A nanobody against a barstar domain protein

The target is a barstar (barnase inhibitor) domain-containing protein from Eubacteriales, and the sequence shown may be a single domain of it. The binder is a nanobody of 117 residues.

Target sequence: MEEKKTITLDLTDCKYLGELHERIRTAFDFPEWYGANLDAFWDLLSSECDADEVILTGVNTMPEELRKYMSDIYKILDRKTAERENYSRIYADIKPFSYKIEF

Starting nanobody: EVQLVESGGGLVQPGRSLTLSCAASGSSSKNYGTGWYRQAPGKQRELVAAISDDKIYYADSVKGRFTISRDNAKNSIYLQMNSLRPEDTALYYCARRKSPSRIRFYWGQGTQVTVSS

Predicted starting complex, target first:
Amino acid sequence: MEEKKTITLDLTDCKYLGELHERIRTAFDFPEWYGANLDAFWDLLSSECDADEVILTGVNTMPEELRKYMSDIYKILDRKTAERENYSRIYADIKPFSYKIEF
Amino acid sequence: EVQLVESGGGLVQPGRSLTLSCAASGSSSKNYGTGWYRQAPGKQRELVAAISDDKIYYADSVKGRFTISRDNAKNSIYLQMNSLRPEDTALYYCARRKSPSRIRFYWGQGTQVTVSS
């Protein structure tokens, strides 16, 4: 049994899109050349992510426009879950991926 | 660091056979699974076959025609491709998983397979 890797993306008092992506970069340990957009997020999440679970906190503190933007982030996280599920049909020992939002 | 070198590609007529080889070298001691992927011009890279532990996988498009095998003594995997069709034309890549829990791969540079009359 292998240890589950969990990271926390803390979005408490995050007010701006650039700040959101910087918190993403830091939490996922993406390189400094991270492009800070949805396509860049998927590219690095799909190729560089070691995490098995992401815990998102503080989303309720964000401005409404940024909370709406988070729906696109959630779609990308869902895409990662589906990716892990697909690979589990192909290879042995693939861990599932999940996320949860804690208020 | 692991290096993967593919070989055995070429130009063949439909209905013929080819065997691809993928030799691994480098410092990694654990193989968490290795597979063959292919990419045709203008298309996304797709999985063809994979082998990990006792599990073998084939894409539906190649089942019954392609066979993946492993030679641990030579640190190599092979893809026997029988009854080749023009739609099998692609650049074929060997990919080896880096870890037991994550979807990260070492990739080779690829070997071209062209099936044409």

The site joins two stretches of the target, each running from a helix into a loop. One, S46 to D52, carries the acidic E48, D50 and D52. The other, within K80 to K95, presents Y87, I90, Y91 and I94 among charged neighbours. The nanobody meets them with its CDR2 and CDR3 loops and with framework residues Y37 and L47. Numbering is sequential along each chain and follows no antibody scheme.

All structures and effects on binding described here are inferred by computation, and none is measured. Each variant is made from, and compared with, the baseline, meaning the best design so far.

1. I to Y at position 103, in CDR3, gives a predicted loss. The isoleucine lies against target E83, R84 and Y87, whereas the variant cannot be placed reliably on the target. A larger, rigid ring may be hard to accommodate beside this helix.

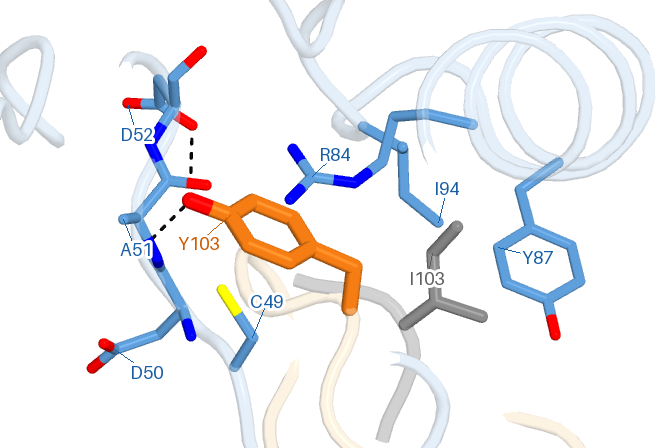
I to Y at position 103, with the old side chain gray, the new one orange, and target residues including R84, Y87 and I94 blue. Dashes in these pictures mark polar contacts in a single prediction; the description keeps to bonds found in a majority of the models.

2. S to D at position 101, in CDR3, brings a predicted loss. Serine touches target K95, and the aspartate variant has no dependable binding geometry. Although a carboxylate could pair with that lysine, the surrounding target acids may make it unwelcome.

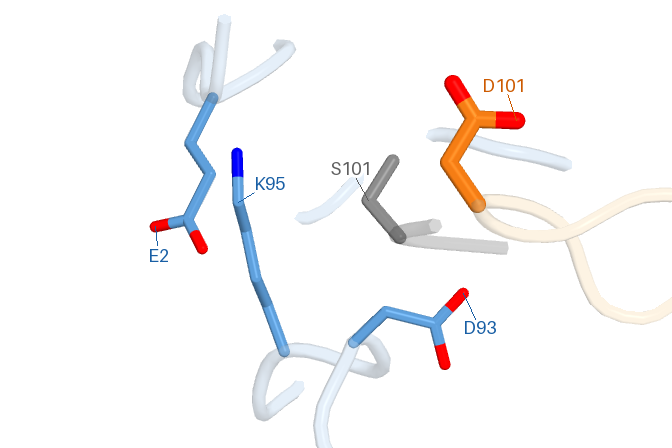
S to D at position 101, beside target E2, D93 and K95.

3. F to W at position 105, in CDR3, results in a predicted loss. Phenylalanine rests against target Y87 and Y91. The variant's placement is uncertain, so it is only an inference that tryptophan is too bulky for this aromatic contact.

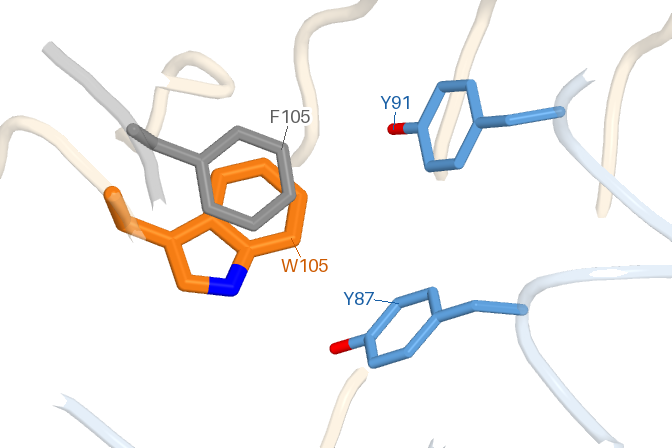
F to W at position 105, with target Y87 and Y91.

4. I to L at position 103 leaves predicted binding about level. Leucine keeps target E83 and Y87 and exchanges R84 for I94. The framework contacts also shift, with binder Y37 moving its hydrogen bond from target Y91 to Y87, and binder L47 moving from target I90 to Y87. The rearrangement offers no clear advantage, and isoleucine stays.

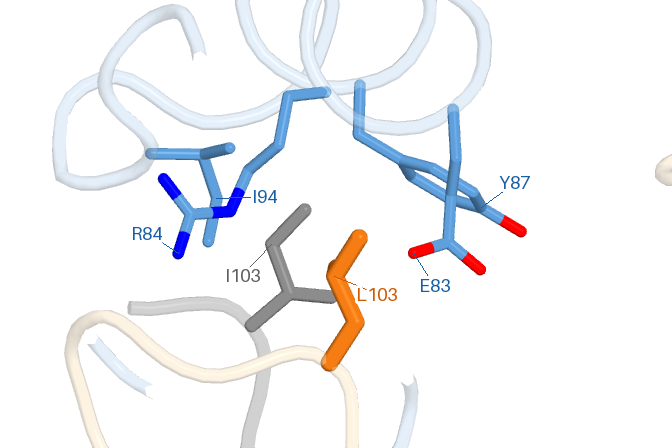
I to L at position 103, among target E83, R84, Y87 and I94.

5. For K to L at position 55, in CDR2, the result is a predicted loss. Lysine lies along target I90 and Y91 and hydrogen-bonds to the backbone of S88. No trustworthy complex emerges with leucine, which could supply nonpolar surface but has no side-chain donor for that bond.

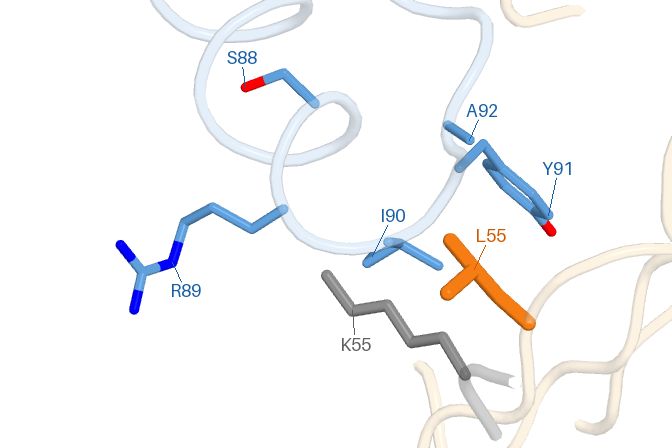
K to L at position 55, alongside target S88 to A92.

6. R to P at position 102, in CDR3, produces a predicted loss. Arginine lies against target D50 and forms a salt bridge with it, while the variant's contacts are unresolved. Proline removes the charge and constrains the backbone, and either effect could matter.

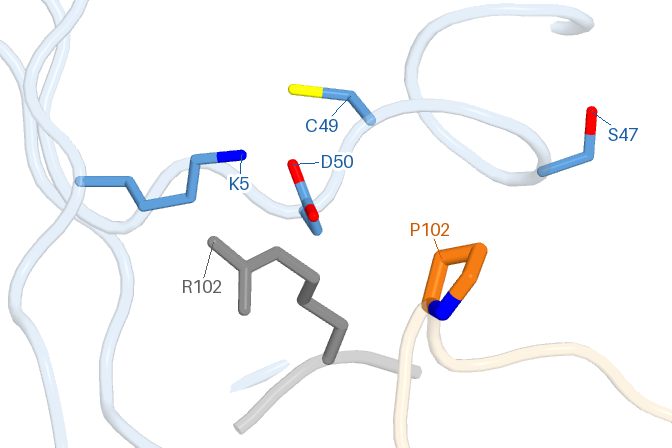
R to P at position 102, near target S47, C49 and D50.

7. With S to D at position 52, in CDR2, a loss is predicted. Serine hydrogen-bonds to the backbone of target A92, and the variant finds no convincing orientation. Aspartate is larger, charged and normally unable to donate a side-chain hydrogen bond, which may make it a poor substitute.

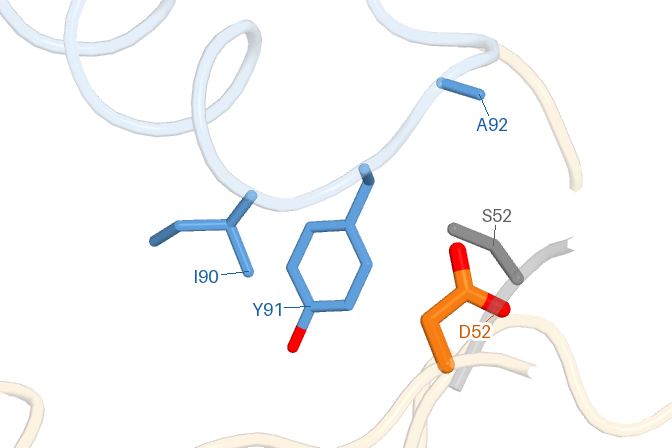
S to D at position 52, beside target I90, Y91 and A92.

8. R to G at position 102 leads to a predicted loss. Glycine cannot replace the salt bridge to target D50, and the modelled complex is unreliable. Since flexible glycine and rigid proline both fare poorly, the missing arginine side chain is the simplest shared explanation.

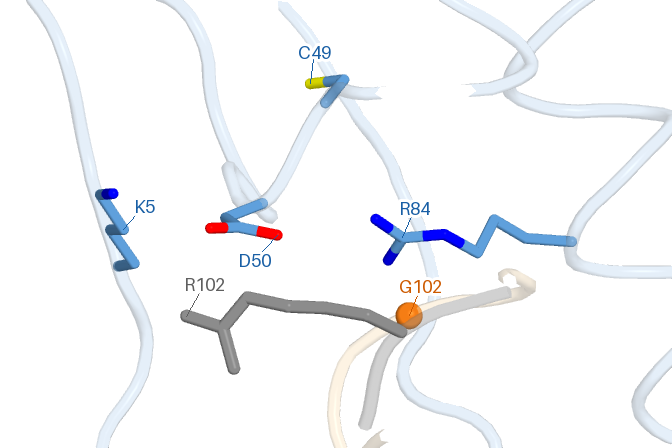
R to G at position 102, superimposed on the baseline's pose, with target C49, D50 and R84.

9. Y to F at position 57, in CDR2, gives a predicted gain. Both rings rest on target I90, so the contacts do not explain the difference. Removing a hydroxyl may lower the cost of shedding water beside a nonpolar partner. This variant becomes the baseline.

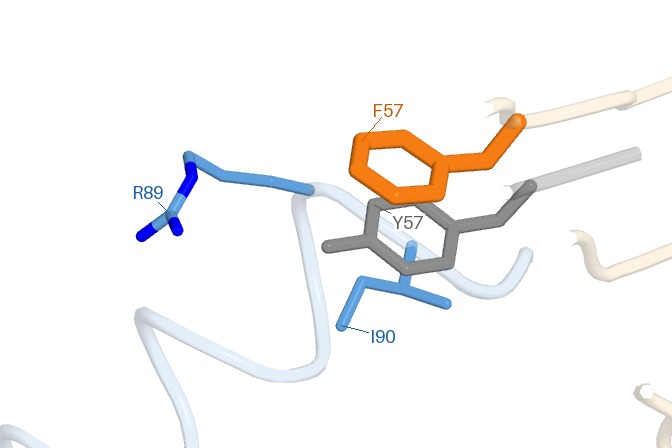
Y to F at position 57, next to target R89 and I90.

10. R to T at position 97, in CDR3, causes a large predicted loss. In the baseline, arginine lies against target Y91 and I94 and hydrogen-bonds to the backbone of A92. The variant has no well-defined placement, perhaps because threonine is too short to span the same partners.

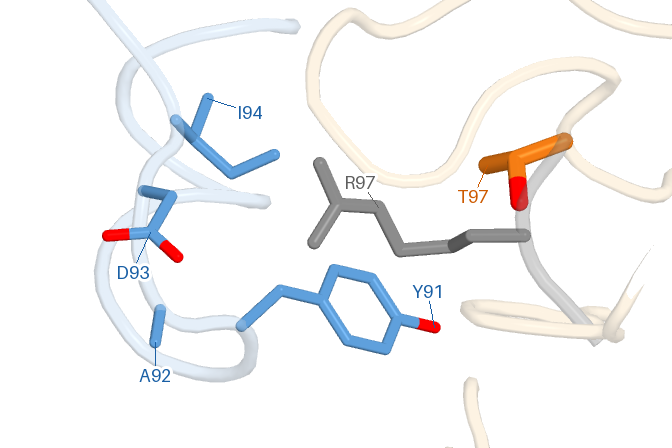
R to T at position 97, with target Y91, A92, D93 and I94.

11. S to N at position 101 yields a large predicted gain. In the current baseline, serine touches target D50 and hydrogen-bonds through its own backbone to target R84. Asparagine keeps that bond and adds hydrogen bonds to target D52 and R84 and to the backbones of target D50 and K95. It also lies against K95, and its own backbone bonds to target D93. An amide both donates and accepts hydrogen bonds without adding charge, which plausibly lets it link the two stretches of the site where the similarly sized aspartate is disfavoured. Elsewhere, binder R97 trades its bond to target A92 for a salt bridge with D93, and binder D53 no longer sits close to the like charge of D93. Binder R102 gives up a salt bridge that it makes to target E48 in the baseline. N101 is carried forward with F57.

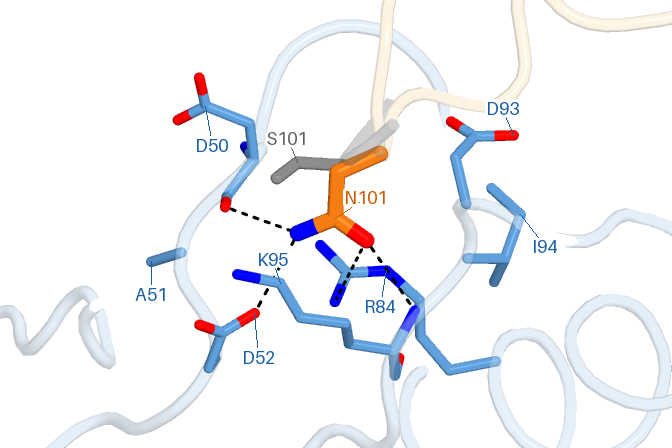
S to N at position 101, among target D50, D52, R84, D93 and K95.

12. R to T at position 97, made on this new baseline, gives a large predicted loss. Arginine now combines contact with target Y91 and I94 with the salt bridge to D93, and the threonine variant cannot be positioned with any assurance. The network around binder N101 appears unable to compensate.

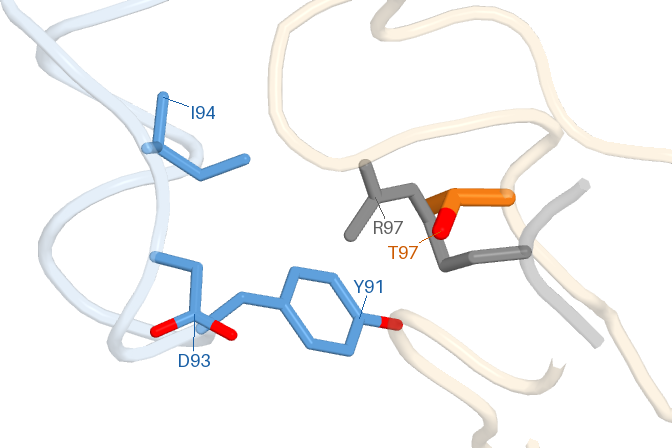
R to T at position 97, beside target Y91, D93 and I94.

13. For Y to L at position 32, in CDR1, a gain is predicted. Either residue only grazes target Y91 and D93, but binder I103 acquires a contact with target I94. The benefit may therefore be indirect, through the way CDR3 settles on the site. L32 joins the baseline.

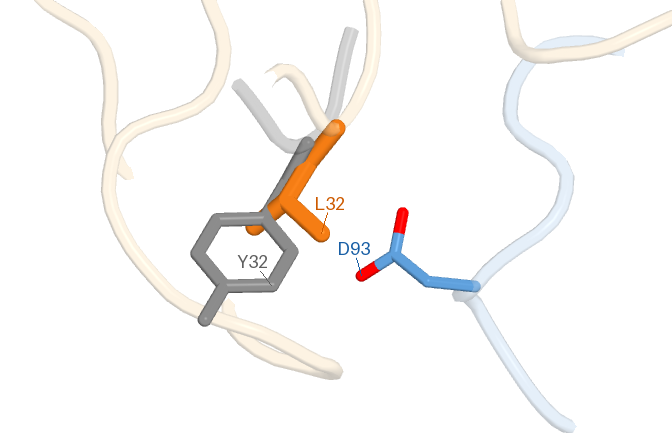
Y to L at position 32, with target D93.

14. R to T at position 97, now in the presence of binder L32, brings a predicted loss. Threonine keeps target Y91, loses I94, and meets D93 with a hydrogen bond in place of the salt bridge. The backbone of binder G33 gains a bond to D93 as that of binder N101 loses one, while binder S52 and K55 pick up contacts with target A92 and R89. These adjustments may explain why the penalty is milder than before.

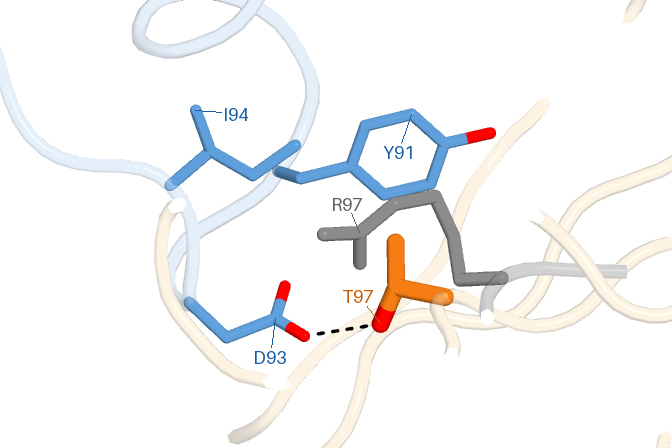
R to T at position 97 in the L32 design, near target Y91, D93 and I94.

15. R to P at position 102, on the present baseline, results in a large predicted loss. Arginine contacts target E48 and D50, bonding to the backbone of the first and pairing with the charge of the second. Proline merely rests on target S47 and E48. The disturbance seems to spread, since hydrogen bonds disappear between binder Y37 and target Y91 and between binder N101 and target D52.

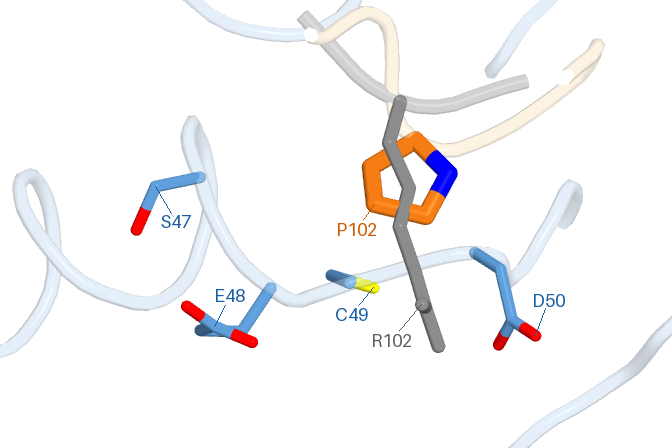
R to P at position 102, alongside target S47 to D50.

16. With I to K at position 103, the predicted loss is large. Isoleucine sits against target E83, Y87 and I94, whereas no credible arrangement is found for the lysine variant. Despite the nearby acids, a charge is probably ill suited to a position that works through nonpolar contact.

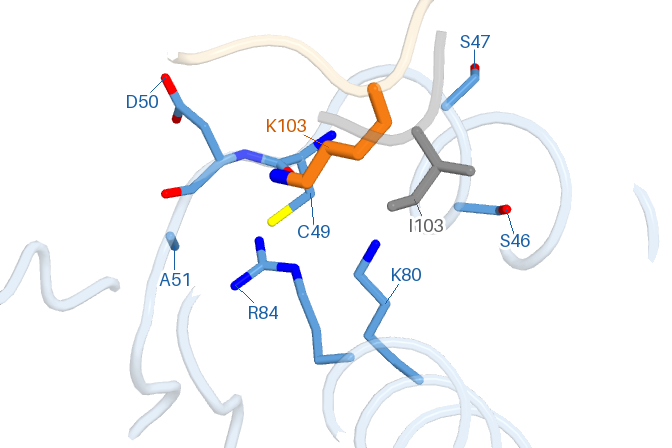
I to K at position 103, superimposed on the baseline's pose, with target residues including D50, K80 and R84.

17. F to L at position 105 produces a large predicted loss. Phenylalanine leans on target Y91, but leucine holds no persistent contact with the target. Binder N101 also loses its backbone bond to target R84 and its packing against target K95. Together with the tryptophan result, this suggests that a phenyl ring has the size and shape to steady the loop.

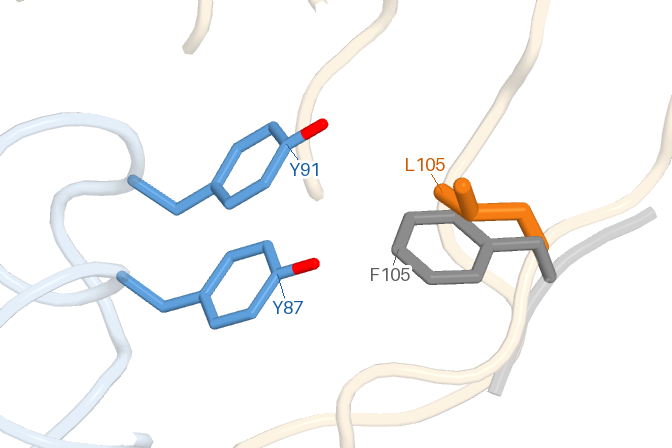
F to L at position 105, beside target Y87 and Y91.

18. D to L at position 53, in CDR2, makes no appreciable difference to predicted binding. Aspartate contacts target A92, which leucine only brushes. The contacts of binder N101 rearrange, and binder I103 parts from target I94. Position 53 appears peripheral in this baseline, and aspartate is retained.

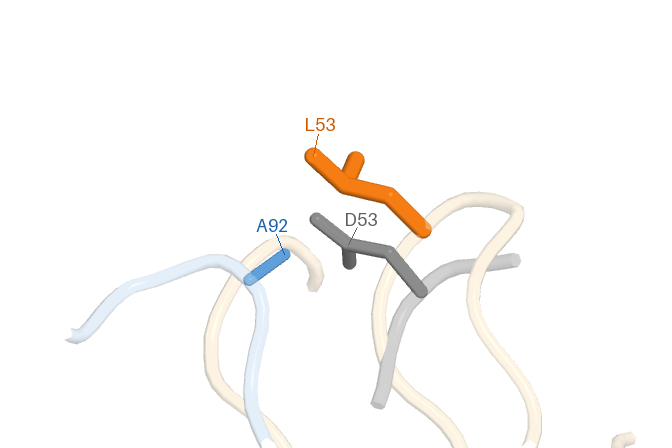
D to L at position 53, next to target A92.

19. I to L at position 103, on the present baseline, gives a predicted loss. Both isomers touch target E83, Y87 and I94, so the contacts offer no explanation. Because the same replacement is neutral in the starting design, any preference for isoleucine's branching probably depends on the surrounding interface.

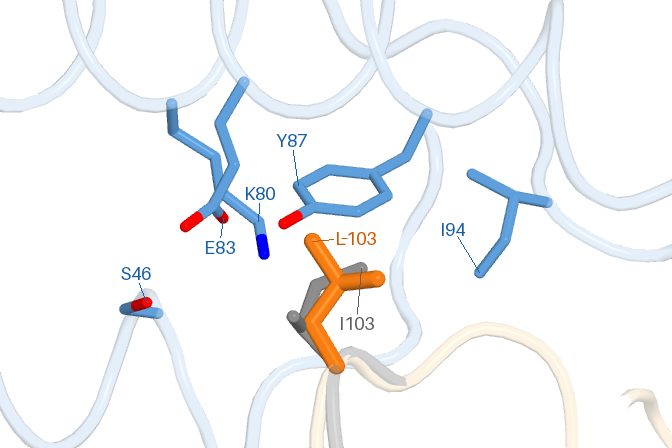
I to L at position 103, among target K80, E83, Y87 and I94.

The best design is variant 13, which combines Y to L at position 32, Y to F at position 57 and S to N at position 101. It shows a large predicted gain over the start, with moderate confidence in the modelled interface.

Final nanobody: EVQLVESGGGLVQPGRSLTLSCAASGSSSKNLGTGWYRQAPGKQRELVAAISDDKIFYADSVKGRFTISRDNAKNSIYLQMNSLRPEDTALYYCARRKSPNRIRFYWGQGTQVTVSS

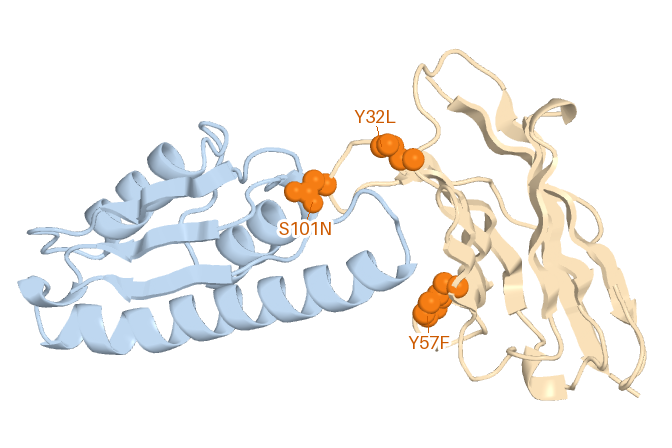
The whole final complex, with the target pale blue, the binder pale orange and the replaced side chains L32, F57 and N101 as orange spheres.

Against this target, the predictions favour a CDR3 that engages both stretches of the site. A neutral amide at binder position 101 connects target D50 and D52 with R84, D93 and K95. Arginines at binder positions 97 and 102 supply reach and positive charge for target D93 and D50. Binder R104 similarly pairs with target E48, although no variant tests it.

Around the target's Y87, I90, Y91 and I94, the preference is for closely fitted nonpolar side chains: isoleucine at binder position 103 and phenylalanine at 57 and 105. Binder S52 and K55 add hydrogen bonds to the target backbone, and the unvaried Y37, L47 and A50 complete this face. At the margin, leucine is favoured over tyrosine at 32 and tolerated at 53. The predictions argue against aspartate at 52 or 101, leucine at 55, shortening the arginine at 97 or 102, tyrosine or lysine at 103, and either enlarging or removing the ring at 105.